Changing an antibody interface against anthranilate synthase

The target is anthranilate synthase, possibly a single domain of it: MRAFEGTAILGVCLGHQAINLAYGGTINRTAPVHGKASEIFHDGRGIFRGLQSPLKGGRYHSLAVEDLAPPLRITATTSDGVVMGVRHRSLPVEGVQFHPESVLTPEGKRLIANWLEGLGR

The starting binder is an antibody Fv, with heavy (H:) and light (L:) chains each numbered sequentially: VH: QVQLVQSGAEVKKPGASVKLSCKASGFNFALRIISWVRQAPGQGLEWMGEILAVIEYINYAQKFQGRVTITADTSTSTAYMELSSLRSEDTAVYYCARTQRVEKSEDSDLYSVYLDSWGQGTLVTVSS VL: DIQMTQSPSSLSASVGDKVTITCHASQGINGLLAWYQQKPGKAPKPLIYAADNLESGVPSRFSGGGSGADYTLTISSLQPEDFATYYCQQSEEYPLTFGQGTKVEIK

Folding the sequences together gives this model.
Amino acid sequence: MRAFEGTAILGVCLGHQAINLAYGGTINRTAPVHGKASEIFHDGRGIFRGLQSPLKGGRYHSLAVEDLAPPLRITATTSDGVVMGVRHRSLPVEGVQFHPESVLTPEGKRLIANWLEGLGR
Amino acid sequence: QVQLVQSGAEVKKPGASVKLSCKASGFNFALRIISWVRQAPGQGLEWMGEILAVIEYINYAQKFQGRVTITADTSTSTAYMELSSLRSEDTAVYYCARTQRVEKSEDSDLYSVYLDSWGQGTLVTVSS
Amino acid sequence: DIQMTQSPSSLSASVGDKVTITCHASQGINGLLAWYQQKPGKAPKPLIYAADNLESGVPSRFSGGGSGADYTLTISSLQPEDFATYYCQQSEEYPLTFGQGTKVEIK
């Protein structure tokens, strides 16, 4: 995972978990979610700019970030504390646990558009 | 066990500010929403705002916008509420509480929001 | 803002009586209603969330019901420890708003 120097990265679901692992964090079991939308509270920055907080995000997972890697910050969570987004403090690396591509994530296209706009900077 | 311990009673003059604290224990403070609610003597309850510290999500009741500031210090697991330009009608007991959000049904568009654990309250008296 | 109006403002009842408190919202709130109990000098305590779900540790004599804009809290057999002020609270929209309270007194 450290081969991503100089490369912009958006990790989705497993990719979000892999980003945390690559920077020295941990993953653990959480209550399984099999195709259900949740309220996602977020920081309104980066990929989340201009999106409502909370937003609806589709989830398909049984693992989640537990210990956050030191160079990452949490950017989104559920109201019961499941980490739903991370961003590297200095590198163009972000991840989300929910699926922006899902029909359960109505604002997902806007989230992806925000990501792509950020690459042009 | 979940516990919210608030700072002690305050007496203030009109025009002053007050900053109250709420120290949490027994849960992951940074990842849970904390609300502030007040109750004037002999009156009902009034929600003032909420914070989710880890992402700096803050939501104020419009009535208090511009006078209330809610902050948190995750290193001490402490939420703060500051109310400025105090008036006699701001005399109240101020509570912090942990906010719980529960999906009403499998449709995620409906969430029940309520306050599942409360601090003991802090009396703020505003008088000349 | 959604206004919450409770009825009655106060009531007196005997131990063992069935007590019903109503809460009327100024618009439909889709069952997004909580009930709280508050005793003098104490913080409120949650009883019911989402209209009809009992909070953990709350006695089964408490129940909630209703739909749309009209909701009820029922105490099936009033006990001495139940005399308190009761508040409803909606979460259909922000700001969260409470009813003015119903004081239940024991005869």

All structures and binding outcomes here come from computer prediction, and none is measured in an experiment.

Problem. The starting sequence is the working design. What happens with H:I55L in CDR-H2, together with H:R101N and H:S108K in CDR-H3?

Solution. The modelled interaction gets much weaker, and the variant has no reliable pose. In the working design, H:I55 lies against target F41, H42, D43, I74 and T75. H:R101 forms a salt bridge with target E39 and rests on F41 and S79, while H:S108 touches target A37. Shape, charge and size all change together, so no single change can be blamed.

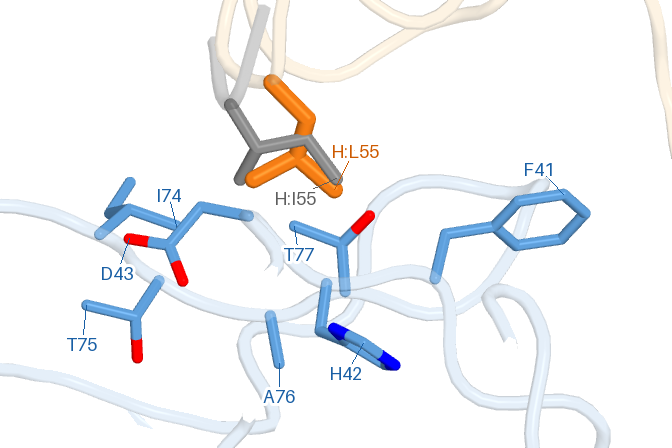
H:I55L beside target F41, H42, D43, I74 and T75, with the old side chain gray, the new one orange and target residues blue. Dashes in these pictures mark polar contacts in a single prediction; some don't hold up in repeat predictions, and the text doesn't count them.

Problem. How does H:Y111K, in CDR-H3, fare on its own?

Solution. The calculation disfavors it. H:Y111 leans on target E39 and hydrogen bonds to its backbone, whereas the lysine variant cannot be placed with confidence. A positive charge near glutamate looks attractive, but a flexible lysine probably cannot replace the ring's broad surface.

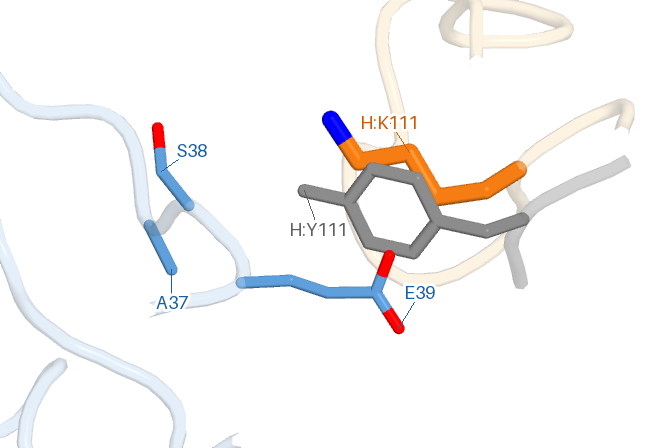
H:Y111K with target A37, S38 and E39.

Problem. What does H:L52I, which moves a side-chain branch in CDR-H2, do?

Solution. The modelled interaction gets stronger, and this variant becomes the working design. Both leucine and isoleucine contact target F41, so the visible differences lie elsewhere. H:L31 reaches target I74 and H:R32 gains a hydrogen bond to the backbone of target S79, while H:I33 leaves F41 and H:Y111 loses its bond to E39. Branching nearer the backbone may settle the loops slightly differently.

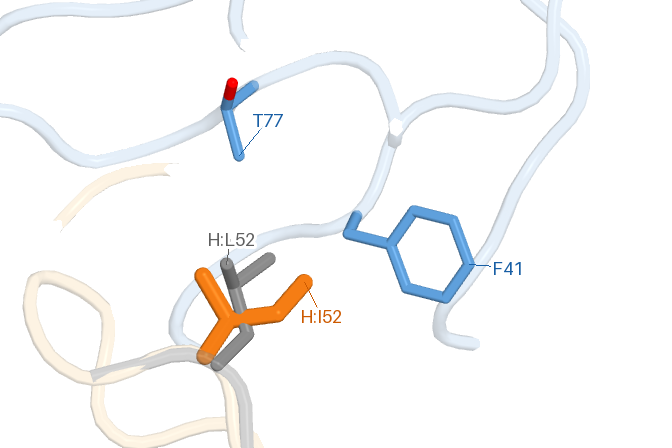
H:L52I with target F41 and T77.

Problem. Suppose CDR-H2 takes H:I55Y and H:Y57W, and CDR-H3 takes H:E103I. What follows?

Solution. The variant is strongly disfavored by the calculation and yields no dependable pose. Larger rings replace both H:I55 and H:Y57, which sits against target F41 and S53, and this could crowd the surface around F41. The salt bridge from H:E103 to target K36 also becomes impossible. These effects cannot be separated here.

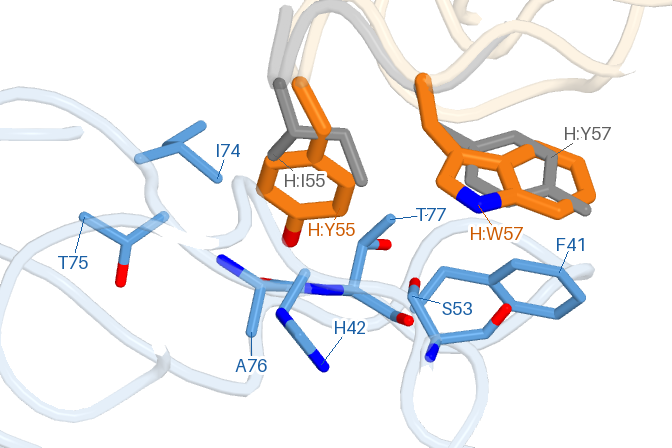
H:I55Y and H:Y57W laid onto the earlier design's pose, with target F41, H42, S53, I74 and T75.

Problem. What comes of pairing H:L31Y in CDR-H1 with H:I55V in CDR-H2?

Solution. The modelled interaction weakens. H:Y31 covers the same target residues as leucine did: I74, G81 and V83. H:V55 keeps most of isoleucine's neighbors, losing target D43 and picking up A76 and T77. The shorter side chain may fit less snugly, but the contacts do not clearly explain the decline.

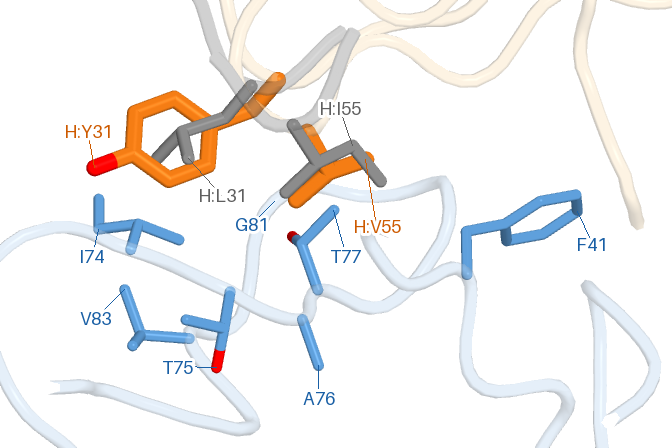
H:I55V and H:L31Y with target F41, I74, T75, A76, T77, G81 and V83.

Problem. How does the design respond to H:I52V and H:Y57T in CDR-H2, with H:Y111W in CDR-H3?

Solution. Predicted binding falls sharply, and no trustworthy pose emerges. H:I52 and H:Y57 both rest on target F41, so shrinking them plausibly uncovers its hydrophobic ring. The bulkier replacement for H:Y111, which lies on target E39, could also contribute.

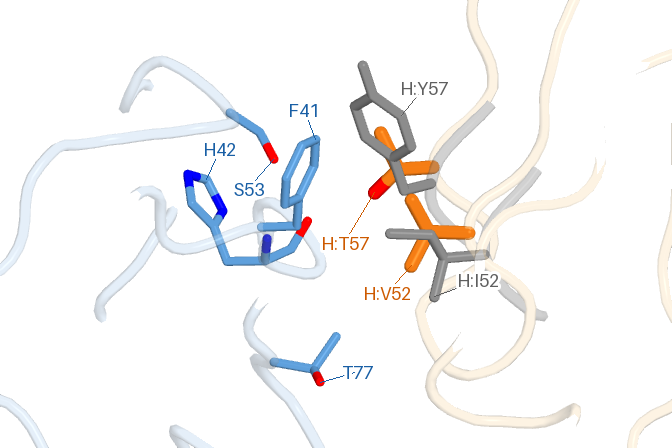
H:Y57T and H:I52V laid onto the earlier design's pose, with target F41, H42, S53 and T77.

Problem. What is the effect of H:I55M in CDR-H2 combined with H:R101T in CDR-H3?

Solution. The calculation goes heavily against the pair, and the binder's position is left uncertain. Methionine is hydrophobic but more flexible than the isoleucine lying across target F41 and I74. Threonine lacks the reach and charge that let H:R101 pair with target E39. Either difference might be costly.

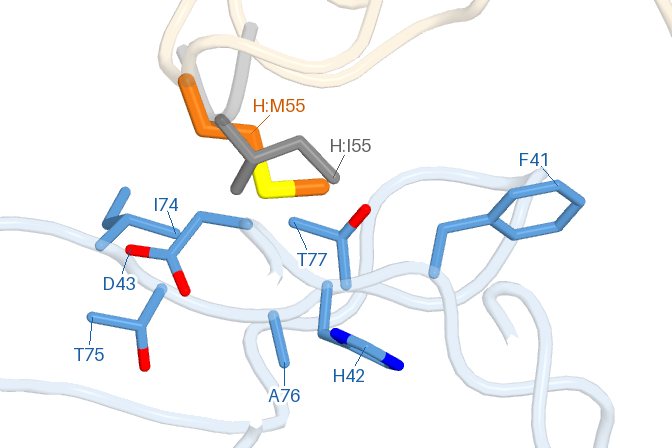
H:I55M with target F41, H42, D43, I74 and T75.

Problem. Where do H:L31R in CDR-H1 and H:R101H in CDR-H3 lead?

Solution. The calculation favors them, and both enter the working design. H:R31 keeps the packing on target I74, G81 and V83 and adds a hydrogen bond to the backbone of E66. Arginine can do both because its polar tip sits on a long hydrocarbon stem. H:H101 trades the salt bridge with target E39 for a hydrogen bond and stays against F41 and S79. Elsewhere, H:I33 returns to F41 and H:Y111 bonds to the backbone of target A37. The credit belongs to the pair.

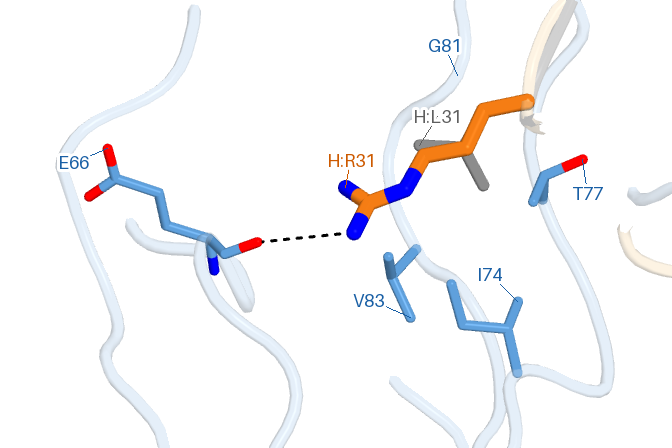
H:L31R with target E66, I74, G81 and V83.

Problem. What happens when CDR-H1 takes the single change H:I33T?

Solution. The modelled interaction becomes far weaker. H:I33 nestles against target F41 and S79, while the threonine variant finds no convincing pose. Threonine is branched like isoleucine but smaller and polar, which suggests that this position needs hydrophobic bulk.

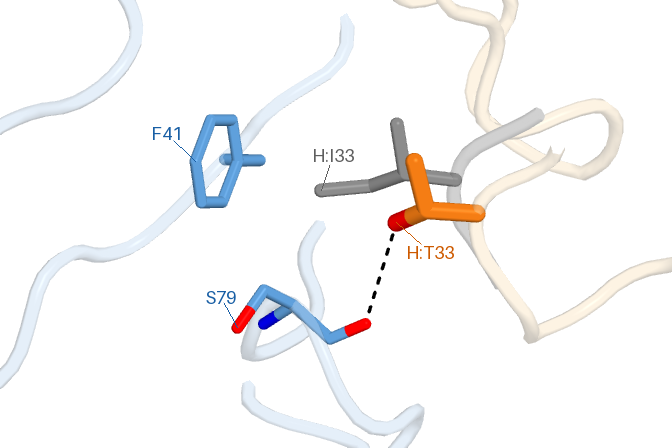
H:I33T with target F41 and S79.

Problem. How do the neighboring CDR-H2 changes H:V54I, H:I55M and H:E56W fare?

Solution. Together they are strongly disfavored by the calculation. H:I54 touches target I74 as valine did. H:M55 keeps target F41 and H42 and reaches A76, but lets go of D43, I74 and T75. H:W56 finds no lasting partner, whereas glutamate formed a salt bridge with target R45. The lost packing and lost charge pair are both plausible causes.

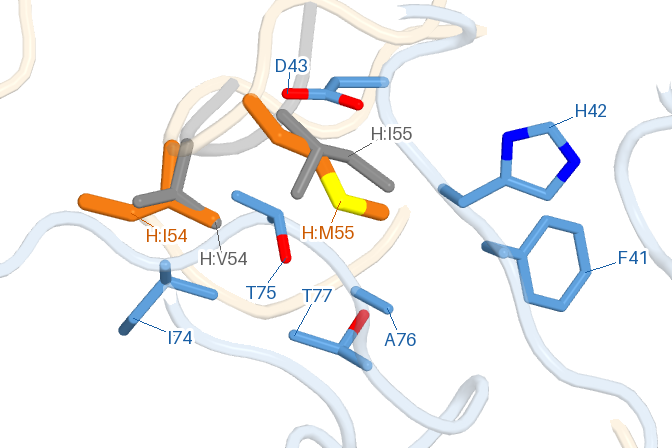
H:I55M and H:V54I with target F41, H42, D43, I74, T75 and A76.

Problem. What does H:Y57W in CDR-H2 do by itself?

Solution. The modelled interaction is essentially unchanged, and the working design keeps tyrosine. Tryptophan stays on target F41 and replaces simple packing on S53 with hydrogen bonding to its side chain and backbone. Meanwhile H:I33 loses touch with F41. New hydrogen bonds need not bring a net gain.

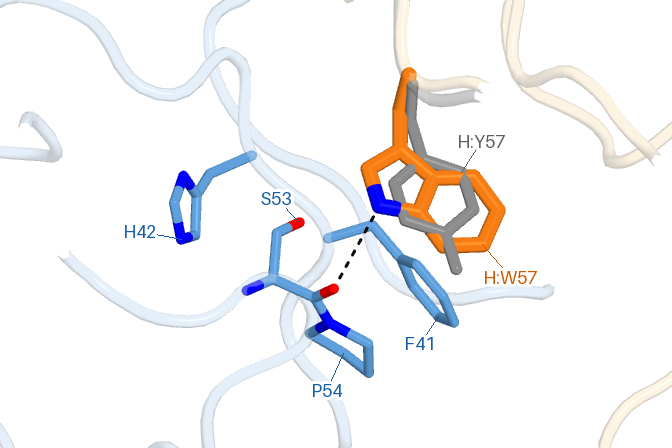
H:Y57W with target F41, H42, S53 and P54.

Problem. What results from H:I55M in CDR-H2, with H:H101D and H:D109Q in CDR-H3?

Solution. The modelled interaction gets much weaker, with no well-defined pose. Aspartate puts a negative charge where H:H101 bonded to the acidic target E39, which probably causes repulsion. The variant also gives up the branched shape of H:I55 and the salt bridge between H:D109 and target K56, so the cause remains open.

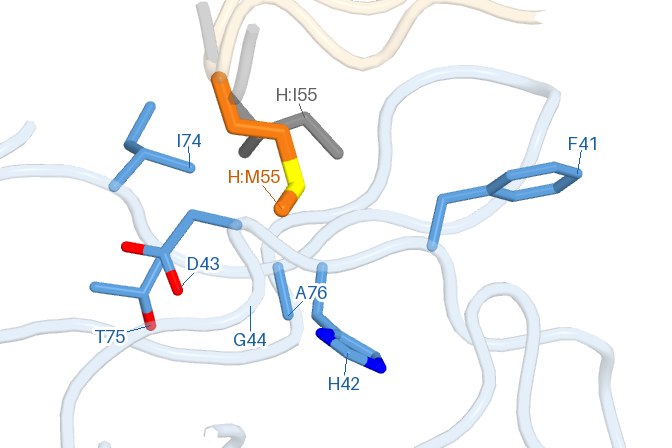
H:I55M laid onto the earlier design's pose, with target F41, H42, D43, I74 and T75.

Problem. What if H:D109N alone removes a charge from CDR-H3?

Solution. The calculation is about indifferent, and the change is not carried forward. The salt bridge to target K56 disappears, and asparagine only grazes A37 and K56. That charge pair seems to contribute little, as is common when water can satisfy both partners.

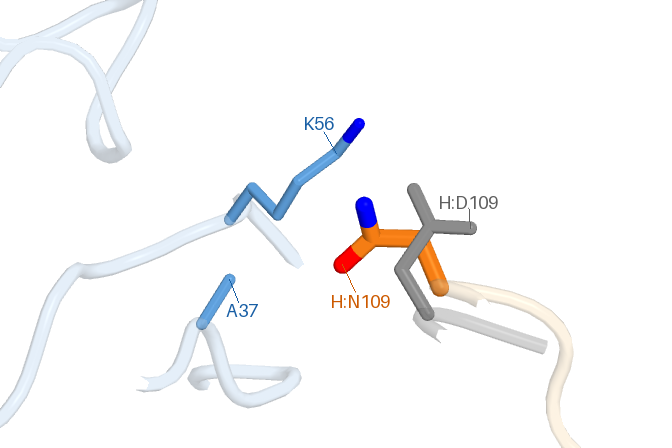
H:D109N with target A37 and K56.

Problem. How does H:I33L, an exchange of isomers in CDR-H1, turn out?

Solution. It is disfavored by the calculation, though less severely than threonine. H:L33 stays against target S79 and makes a backbone-to-backbone hydrogen bond with it, but no longer meets F41. Shape therefore seems to matter as well as hydrophobicity. The missing contact may not be the whole explanation, since other variants lose it without penalty.

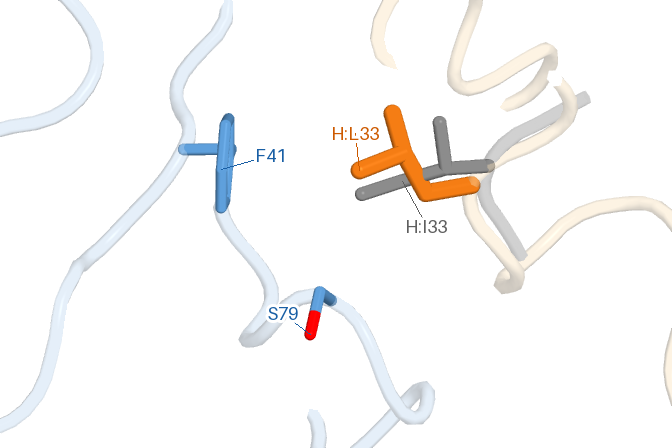
H:I33L with target F41 and S79.

Problem. What do H:I55P in CDR-H2 and H:D109R and H:Y111L in CDR-H3 do together?

Solution. Predicted binding drops steeply, and the complex has no reliable arrangement. Proline may distort the loop where H:I55 covers target F41 and I74. Arginine turns the partner of target K56 into a like charge. Leucine lacks both the ring that H:Y111 lays on target E39 and the hydroxyl available to bond with A37. Any of these could be responsible.

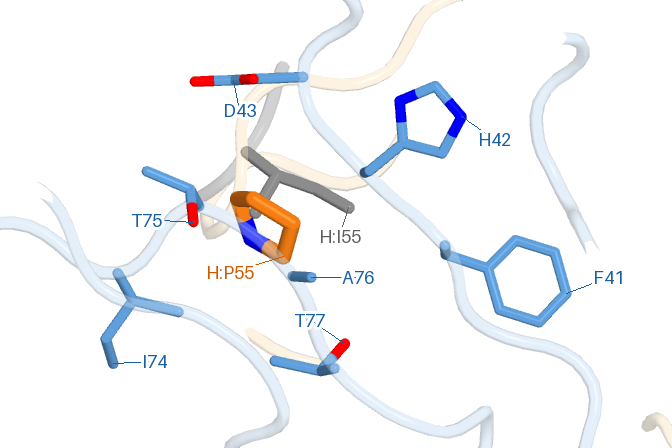
H:I55P with target F41, H42, D43, I74 and T75.

Problem. What happens when H:Y57W in CDR-H2 comes with H:E103R and H:D107N in CDR-H3?

Solution. The modelled interaction strengthens, and all of these changes join the working design. H:W57 again rests on target F41 and hydrogen bonds with S53. H:R103 gives up glutamate's salt bridge and brings a like charge near target K36, yet still packs against it and bonds to S38 and the backbone of A37. The backbone of H:E106 gains a bond to K36. Position H:107 makes no steady contact before or after. Since tryptophan alone was neutral, the arginine's new bonds are a plausible source of the gain, but no variant isolates them.

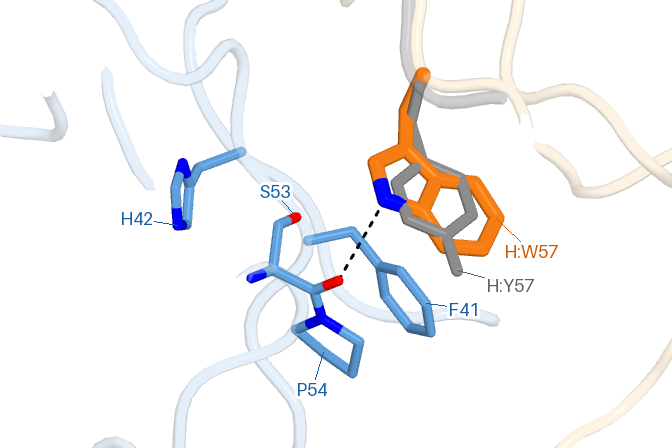
H:Y57W with target F41, H42, S53 and P54.

Problem. How does the single change H:H101E in CDR-H3 fare?

Solution. The calculation strongly disfavors it. Histidine bonds to target E39 and lies against F41 and S79, while glutamate retains contact only with S79. H:R103 also loses its bond to target S38, and H:Y111 comes away from E39. Repulsion between the glutamates probably disturbs this whole part of the loop.

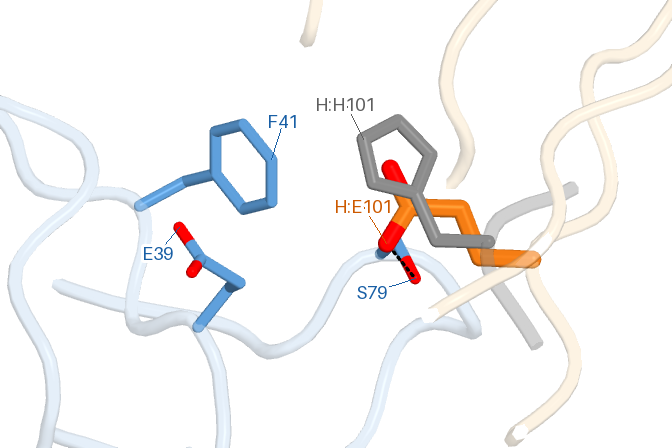
H:H101E with target E39, F41 and S79.

The best design overall carries H:L31R, H:L52I, H:Y57W, H:R101H, H:E103R and H:D107N. Its modelled interaction is much stronger than that of the start, although the predicted interface is only moderately certain.

Its sequence is: VH: QVQLVQSGAEVKKPGASVKLSCKASGFNFARRIISWVRQAPGQGLEWMGEIIAVIEWINYAQKFQGRVTITADTSTSTAYMELSSLRSEDTAVYYCARTQHVRKSENSDLYSVYLDSWGQGTLVTVSS VL: DIQMTQSPSSLSASVGDKVTITCHASQGINGLLAWYQQKPGKAPKPLIYAADNLESGVPSRFSGGGSGADYTLTISSLQPEDFATYYCQQSEEYPLTFGQGTKVEIK

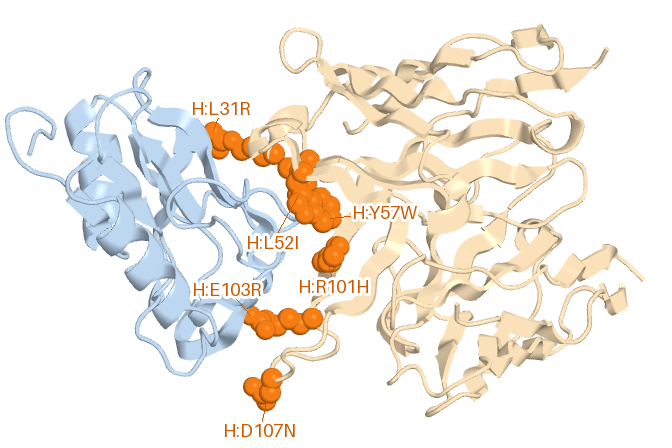
The whole final complex, with the target pale blue, the binder pale orange and the side chains that differ from the start as orange spheres.

What, then, does this target want? The predictions favor a close-fitting, largely hydrophobic surround for target F41, supplied by the heavy chain: isoleucine at H:33 and H:52, and tyrosine or tryptophan at H:57. They also favor keeping H:I55 across target F41 and I74. Every variant replacing it does worse, although each carries other changes too.

Around that core, the predictions favor side chains that both pack and hydrogen bond. These are histidine at H:101 and tyrosine at H:111 beside target E39, arginine at H:31 reaching the backbone of E66, and arginine at H:103 along target K36 to S38. The histidine and arginines are supported only in combination with other changes. The salt bridges to target K36 and K56 appear dispensable. What the calculation advises against is an acid at H:101, lysine at H:111, and a smaller polar or differently branched side chain at H:33.